Q: The target is a DUF1822 family protein from Microcystis, with this sequence: MKNSLAEFAGILVENLSFQWGEIKIMPTGINHRSVFLIALGREAHEIADYFCQQHSDFALAEQVYLNTLAVYAVNCCLRSLGIATDLEASDSWNPILQSRLAVADLVVRGKGKVECYPLMPGEDFIEISEEVLSDRIGYVFVEINAEMSEGKVLGFLEKVNETKLSFLTLLSLDDLPAYLEKISPPQLKPQI

The starting design is a 63-residue minibinder: MRRRRRSRRERRIFAIRLRIFLRITRAFRRKARRNGGPSPEDAAAFRSLRSSFLDFVRRELRA

Folding the sequences together gives this model.
Amino acid sequence: MKNSLAEFAGILVENLSFQWGEIKIMPTGINHRSVFLIALGREAHEIADYFCQQHSDFALAEQVYLNTLAVYAVNCCLRSLGIATDLEASDSWNPILQSRLAVADLVVRGKGKVECYPLMPGEDFIEISEEVLSDRIGYVFVEINAEMSEGKVLGFLEKVNETKLSFLTLLSLDDLPAYLEKISPPQLKPQI
Amino acid sequence: MRRRRRSRRERRIFAIRLRIFLRITRAFRRKARRNGGPSPEDAAAFRSLRSSFLDFVRRELRA
């Protein structure tokens, strides 16, 4: 319970720039997609800190941190598109349910759940590391920038059949409201 | 006592942030290797990340 982790991390980070500077720079040509940019400010990080602290397993806490940022960003994006969401009904906003499934669901009122996948910056493809949950009406992808200050909501899929996907397979979020309108409401949450 | 409370929470958050930083670093390194070097945009993004994370580390060392 000391500062030795911080000292080690500081040394490690300082040495990274040395290795990085020896690599010749070449651009890629895959980043021309239209995207929604969501600021991840103090509120987003305070929520992520709160949720990740509920879990003693560091790997789970790390995933909960990233999932929280992704759900936060997608929620902002969907609400800006006029889509009614419900964070409080989402398993990803419940610490107990988070530990069971490491989920990043966001409830769309009267429709069902979308899954919000956090992606690391700098990848040329989408990789989904684990089980794709089948009780989802859609799958939304968010690139978290290097500083974790911005979520880039890239697009969505109606179905996920592979765990390694091209960014070119994503549908535009401008089409998401029309897609969701076609989904019949489930009979699992009666209105009073 | 303030040091003890803040130190426990801050150590856990620090460890999680370090894990995420290393995960991002690995992604940049993989991309750079595939492409024969990082793009100017990726190099700038990583320098910004490194600087921000070092500032965070320095704050933790003072606590």

How does it sit on the target?

A: The structures and binding effects here may be plausible, but all are computed, not measured. The binder has two helices. The first lays Ile16 and Ile20 against the target around Tyr65, while its Arg19 and Arg23 form salt bridges with target Glu62. The second touches target residues including Val13, Trp20 and Ala146.

Q: What happens with I13K and I20K together?

A: Binder Ile13 rests on target Asp49, and Ile20 on target Glu62, Tyr65, Leu66 and Met148. The mutant ranks worse than the start and has no reliable pose. Charge in the largely nonpolar patch around position 20 may be costly, but the two effects cannot be separated.

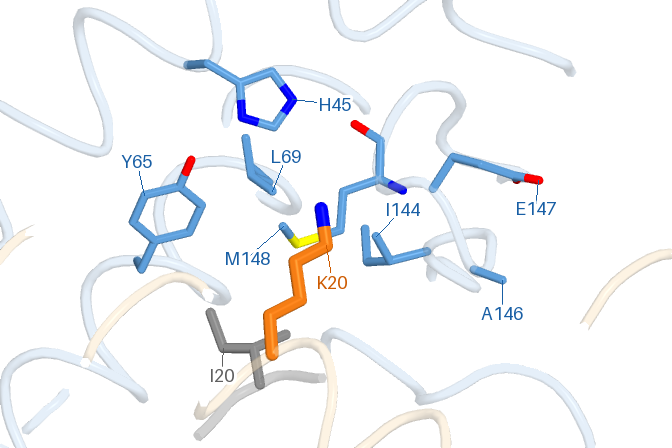
I20K laid onto the earlier pose, with the old side chain gray, the new one orange and target residues, including Tyr65 and Met148, blue. Dashes in these pictures mark polar contacts in a single prediction; a bond that most other predictions lack is treated as absent in the text.

Q: What about R19I?

A: Binder Arg19 lies against target Phe58 and pairs with Glu62. The substitution is predicted to weaken binding, and the binder's placement becomes uncertain. Isoleucine could still meet an aromatic ring, but it cannot form the salt bridge, which probably matters.

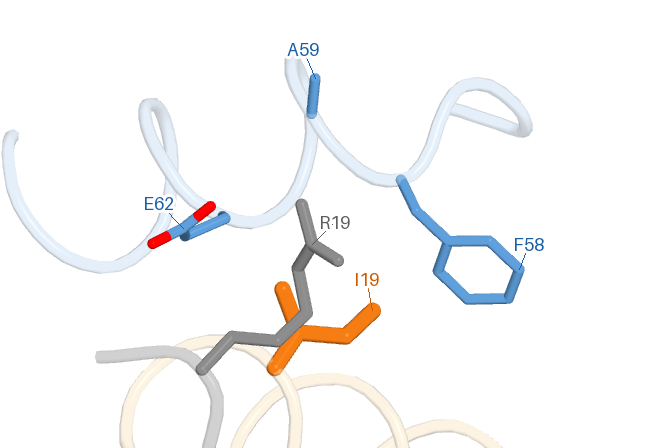
R19I beside target Phe58, Ala59 and Glu62.

Q: And A27L with K31E?

A: Binder Ala27 touches target Glu123, and Lys31 touches Gly122 and Asp124 in the same target loop. This pair ranks worse, with no dependable pose. Glutamate may be repelled by the acidic loop, or leucine may crowd it.

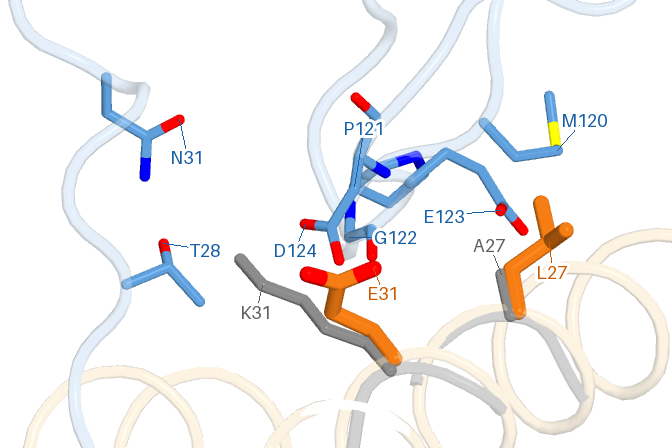
A27L and K31E laid onto the earlier pose, near target Gly122, Glu123 and Asp124.

Q: What does L61I do?

A: Leu61, near the binder's end, contacts target Ala6 and Glu7. The ranking is about the same, so the start remains the best design so far. Isoleucine keeps both contacts, suggesting that either shape serves here.

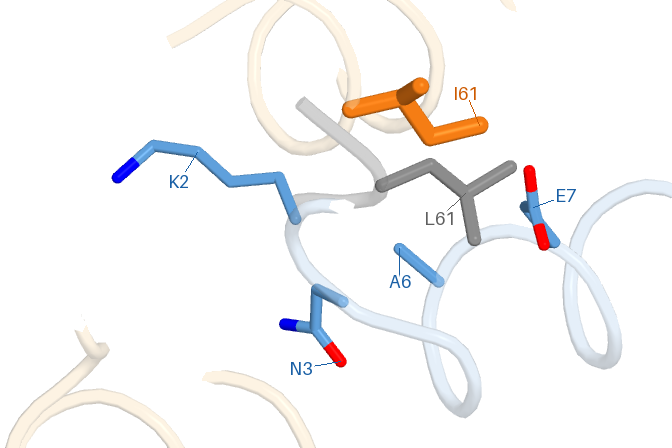
L61I next to target Ala6 and Glu7.

Q: How does R8D fare?

A: Binder Arg8 has no lasting contact with the target. Reversing its charge leaves predicted binding essentially unchanged, and the substitution is not kept. Aspartate finds no partner either, which may explain the tolerance.

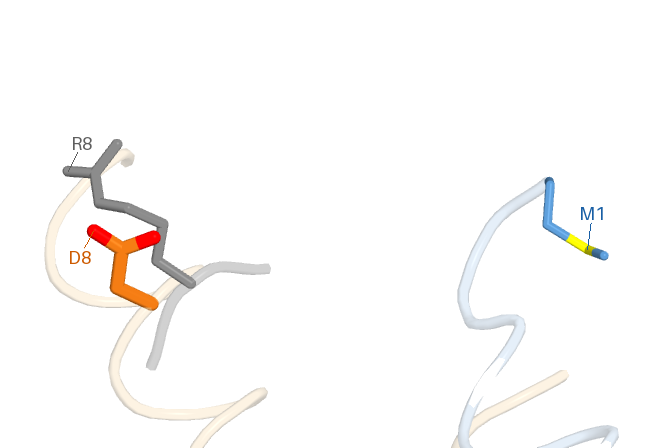
R8D with target Met1.

Q: What about I20R?

A: Binder Ile20 sits among target Glu62, Tyr65, Leu66 and Met148. Arginine is predicted to weaken binding, and no clear pose emerges. This single substitution suggests that the patch accommodates a positive charge poorly, even with Glu62 nearby.

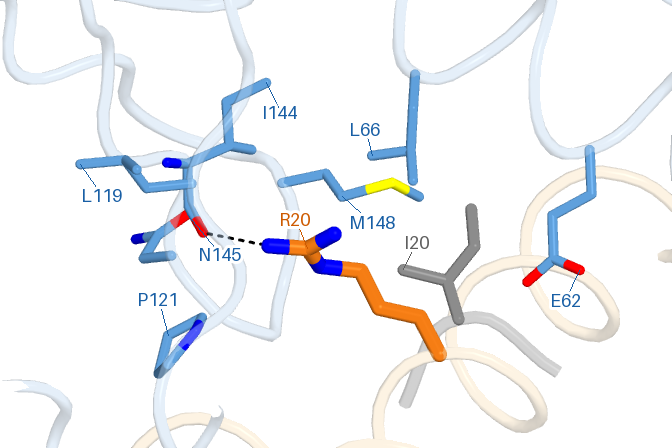
I20R among target Glu62, Leu66, Ile144 and Met148.

Q: What comes of P38Y with P40M?

A: Pro38, in the binder's connecting loop, touches target Ile23, while binder Pro40 has no regular partner. The mutant ranks about level with the start and is set aside. Neither new side chain settles against the target, so the added bulk apparently goes unused.

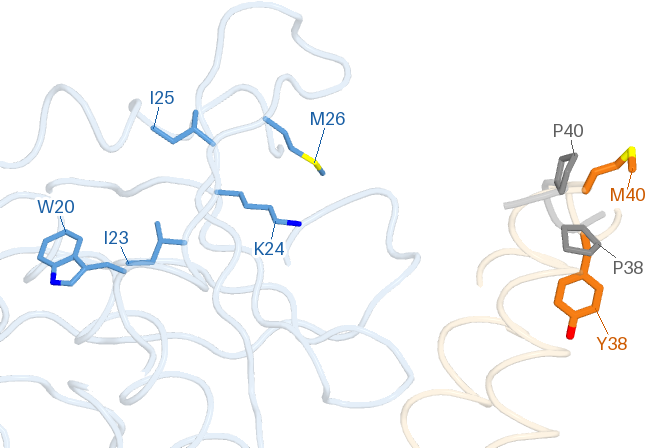
P38Y and P40M with target Trp20, Ile23 and Met26.

Q: And R6L?

A: Arg6, just ahead of the binder's first helix, makes no consistent target contact. This mutant ranks better and becomes the best design so far. Leu6 rests against target Asn3 and hydrogen-bonds to it through its own backbone, while binder Arg23 gains a salt bridge with target Glu123. Removing a charge from this arginine-rich stretch may help it settle.

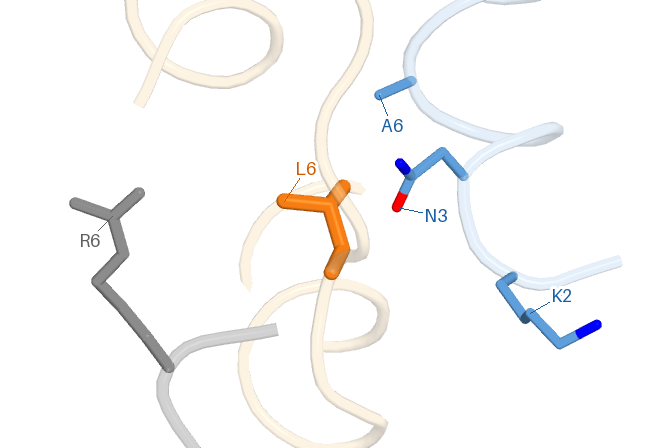
R6L near target Lys2, Asn3 and Ala6, with the old binder laid onto the new pose.

Q: With Leu6 in place, what does L49K do?

A: Leu49, on the binder's second helix, lies against target Ala146 and Glu147. Lysine ranks worse and leaves the pose unresolved. Despite the neighboring glutamate, this spot seems to favor nonpolar contact.

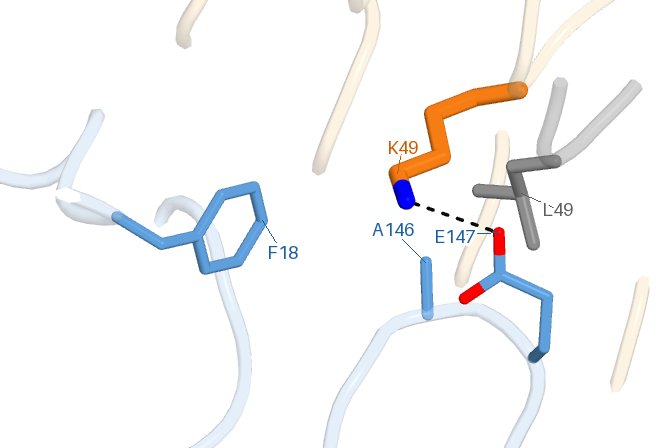
L49K with target Phe18, Ala146 and Glu147.

Q: How about A43Q?

A: Binder Ala43 has no stable partner on the target. Predicted binding hardly moves, so alanine stays. Glutamine also makes no lasting contact, suggesting that this position contributes little to the interface.

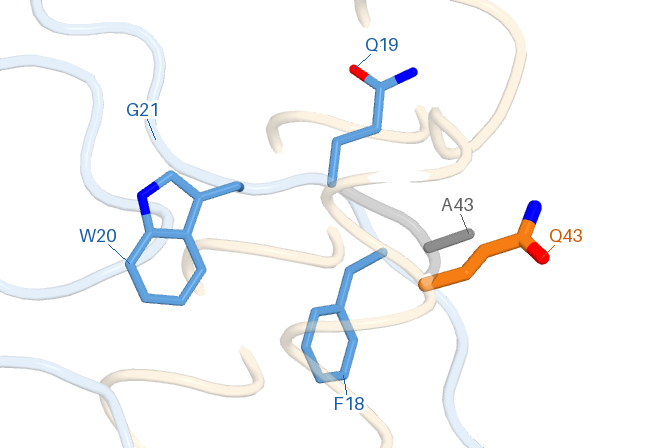
A43Q with target Gln19 and Trp20.

Q: What happens with R5Y and I16K?

A: Binder Arg5 only grazes target Asn3, whereas Ile16 nestles among target Cys52, Phe58, Ala61, Glu62 and Tyr65. The mutant ranks far worse and cannot be placed reliably. Burying lysine in that mostly hydrophobic site is the likelier cause, though neither substitution is tested alone.

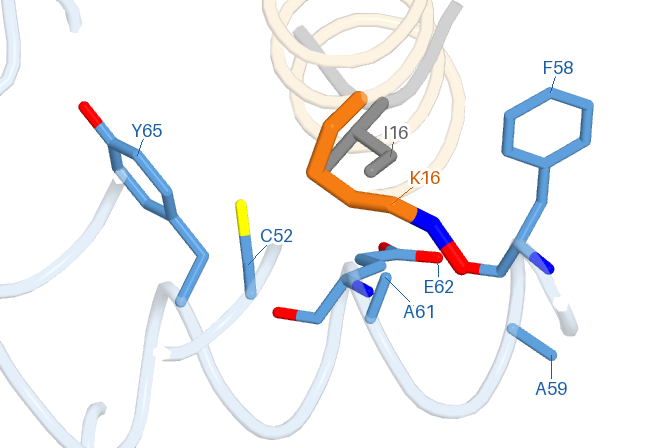
I16K among target Cys52, Phe58, Ala61 and Tyr65.

Q: And I20Y?

A: Binder Ile20 still contacts target Glu62, Tyr65, Leu66 and Met148. Tyrosine is predicted to strengthen binding and joins Leu6 in the best design so far. It lies against target Leu66, Met120, Ile144, Ala146 and Met148, and hydrogen-bonds to the backbone of Leu119 and Ile144. The ring probably fills the nonpolar pocket while the hydroxyl satisfies its polar backbone groups without adding charge.

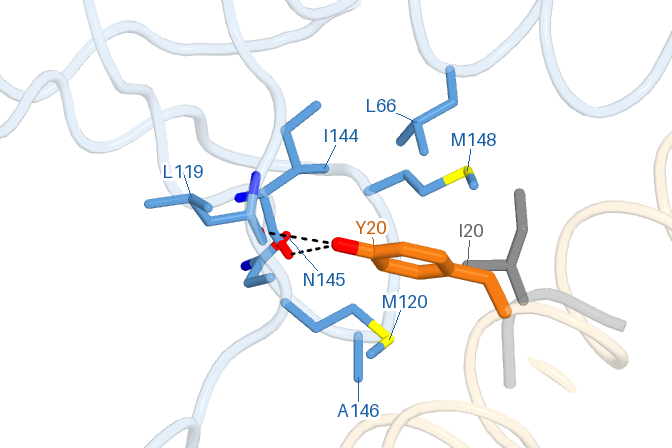
I20Y among target Leu66, Leu119, Met120, Ile144 and Met148.

Q: What does A32S do?

A: In this design, binder Ala32 touches target Ile23. Serine ranks about the same and is not carried forward. That contact disappears and the pose shifts, so the contact seems dispensable.

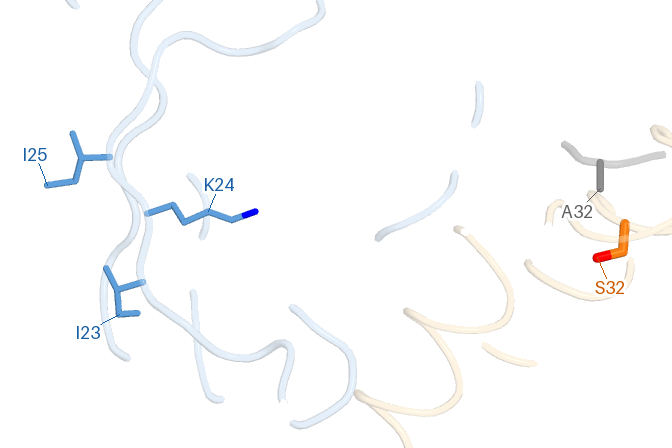
A32S with target Ile23, Lys24 and Ile25.

Q: What about Y20L?

A: Binder Tyr20 occupies the pocket between target Leu66 and Met148, bonded to the backbone of Leu119 and Ile144. Leucine is predicted to weaken binding greatly, and it yields no trustworthy pose. Hydrophobicity alone apparently cannot replace tyrosine's reach and hydroxyl. The contacts do not explain why isoleucine supports a pose here and leucine does not.

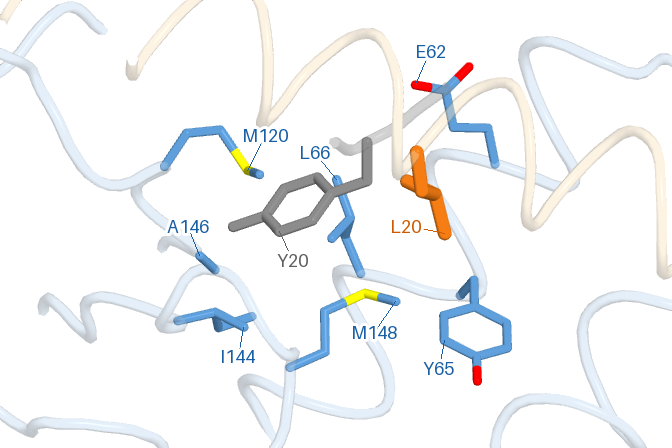
Y20L among target Leu66, Met120, Ile144 and Met148.

Q: How do P38I and F46Y fare together?

A: Binder Pro38 now touches target Ile23 and Lys24 and shares a backbone hydrogen bond with Ile25. Binder Phe46 rests on target Trp20. The pair ranks better, and both substitutions are kept. Ile38 contacts target Trp20 and Ile23, with backbone-to-backbone hydrogen bonds to Lys24 and Met26, while Tyr46 stays on Trp20. Replacing proline frees a backbone NH, which may help the pairing, but neither substitution can be credited alone.

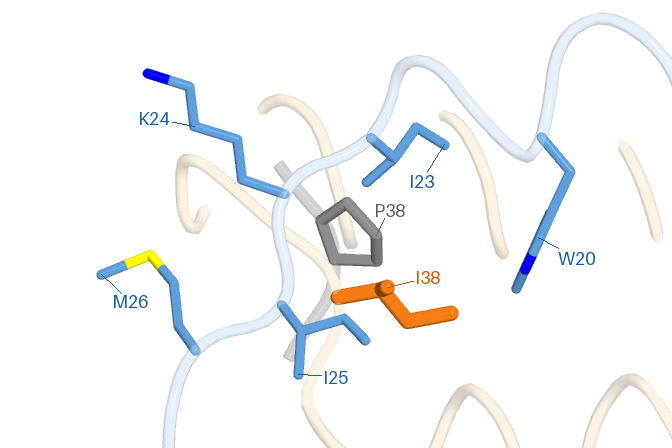
P38I with target Trp20, Ile23, Lys24 and Met26.

Q: And A15R?

A: Binder Ala15 sits against target Phe58. Arginine is predicted to strengthen binding, making this the best design so far. Arg15 itself has no persistent target contact. Binder Arg12 trades hydrogen bonds to the backbone of target His55 and Ser56 for a salt bridge with Asp49 and contact with Gln53, and binder Ile16 gains target Met148. The benefit may therefore be indirect, through how the helix sits.

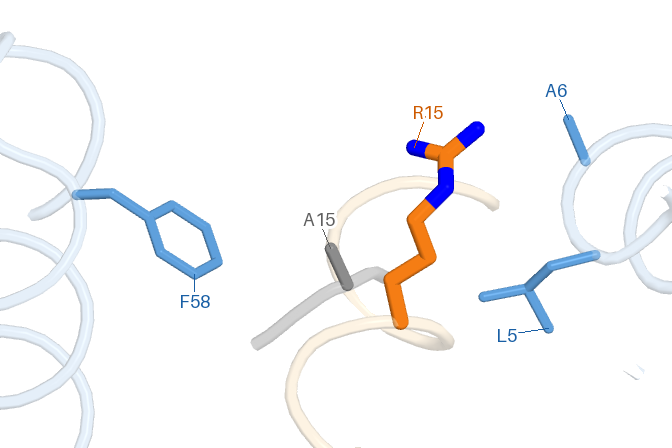
A15R with target Leu5, Ala6 and Phe58.

Q: What does I24V do?

A: Binder Ile24 contacts target Met120, Pro121 and Ala146. Valine ranks worse, so isoleucine stays. The same partners remain, although binder Lys31 loses its hydrogen bond to the backbone of target Gly122. Being a carbon smaller, valine may fit less snugly, but the contacts do not settle the cause.

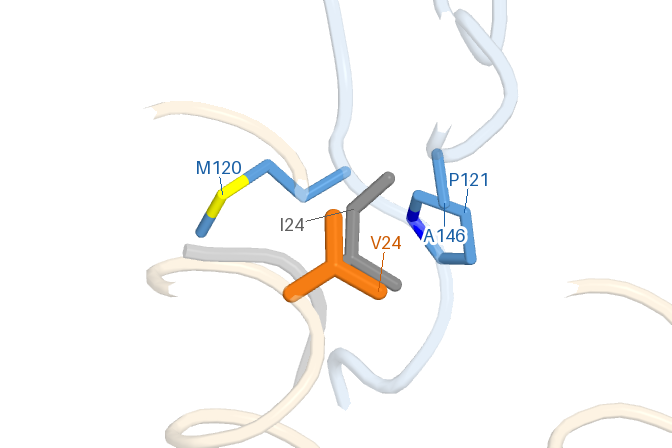
I24V beside target Met120, Pro121 and Ala146, with the old binder laid onto the new pose.

Q: Which design is best overall?

A: The one carrying R6L, A15R, I20Y, P38I and F46Y. It ranks far better than the start, and its interface is predicted with confidence. Its sequence is: MRRRRLSRRERRIFRIRLRYFLRITRAFRRKARRNGGISPEDAAAYRSLRSSFLDFVRRELRA

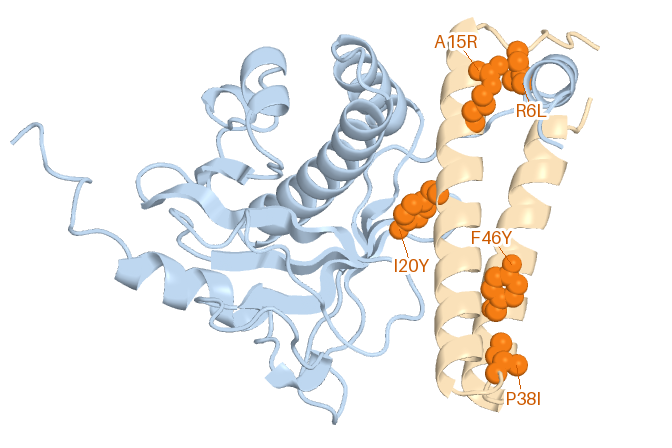
The whole final complex, with the target pale blue, the binder pale orange and the side chains that differ from the start as orange spheres.

Q: What does this target want from a binder?

A: The predictions favor an interface carried by the first helix, with an uncharged center. Binder position 20 does best with tyrosine, which combines nonpolar contact with hydrogen bonds to the backbone of target Leu119 and Ile144. On either side, binder Ile16 meets target Tyr65 and Met148, and binder Ile24, preferred over valine, meets target Met120, Pro121 and Ala146. Leu49 adds nonpolar support from the second helix.

Around that center, the models favor positive side chains facing the target's acids: binder Arg9 with target Glu46, Arg12 with Asp49, Arg19 with Glu62 and Lys31 with Asp124. They also favor binder Leu6, Arg15 and the Ile38 and Tyr46 pair, although none holds a steady target contact in the final model, so their roles are less certain.

The predictions argue against positive charge at binder positions 20 and 49, against smaller aliphatic replacements for Tyr20 or Ile24, and against giving up the Arg19 salt bridge. Lysine at 16 and glutamate at 31 also look unfavorable, though each appears only alongside another substitution.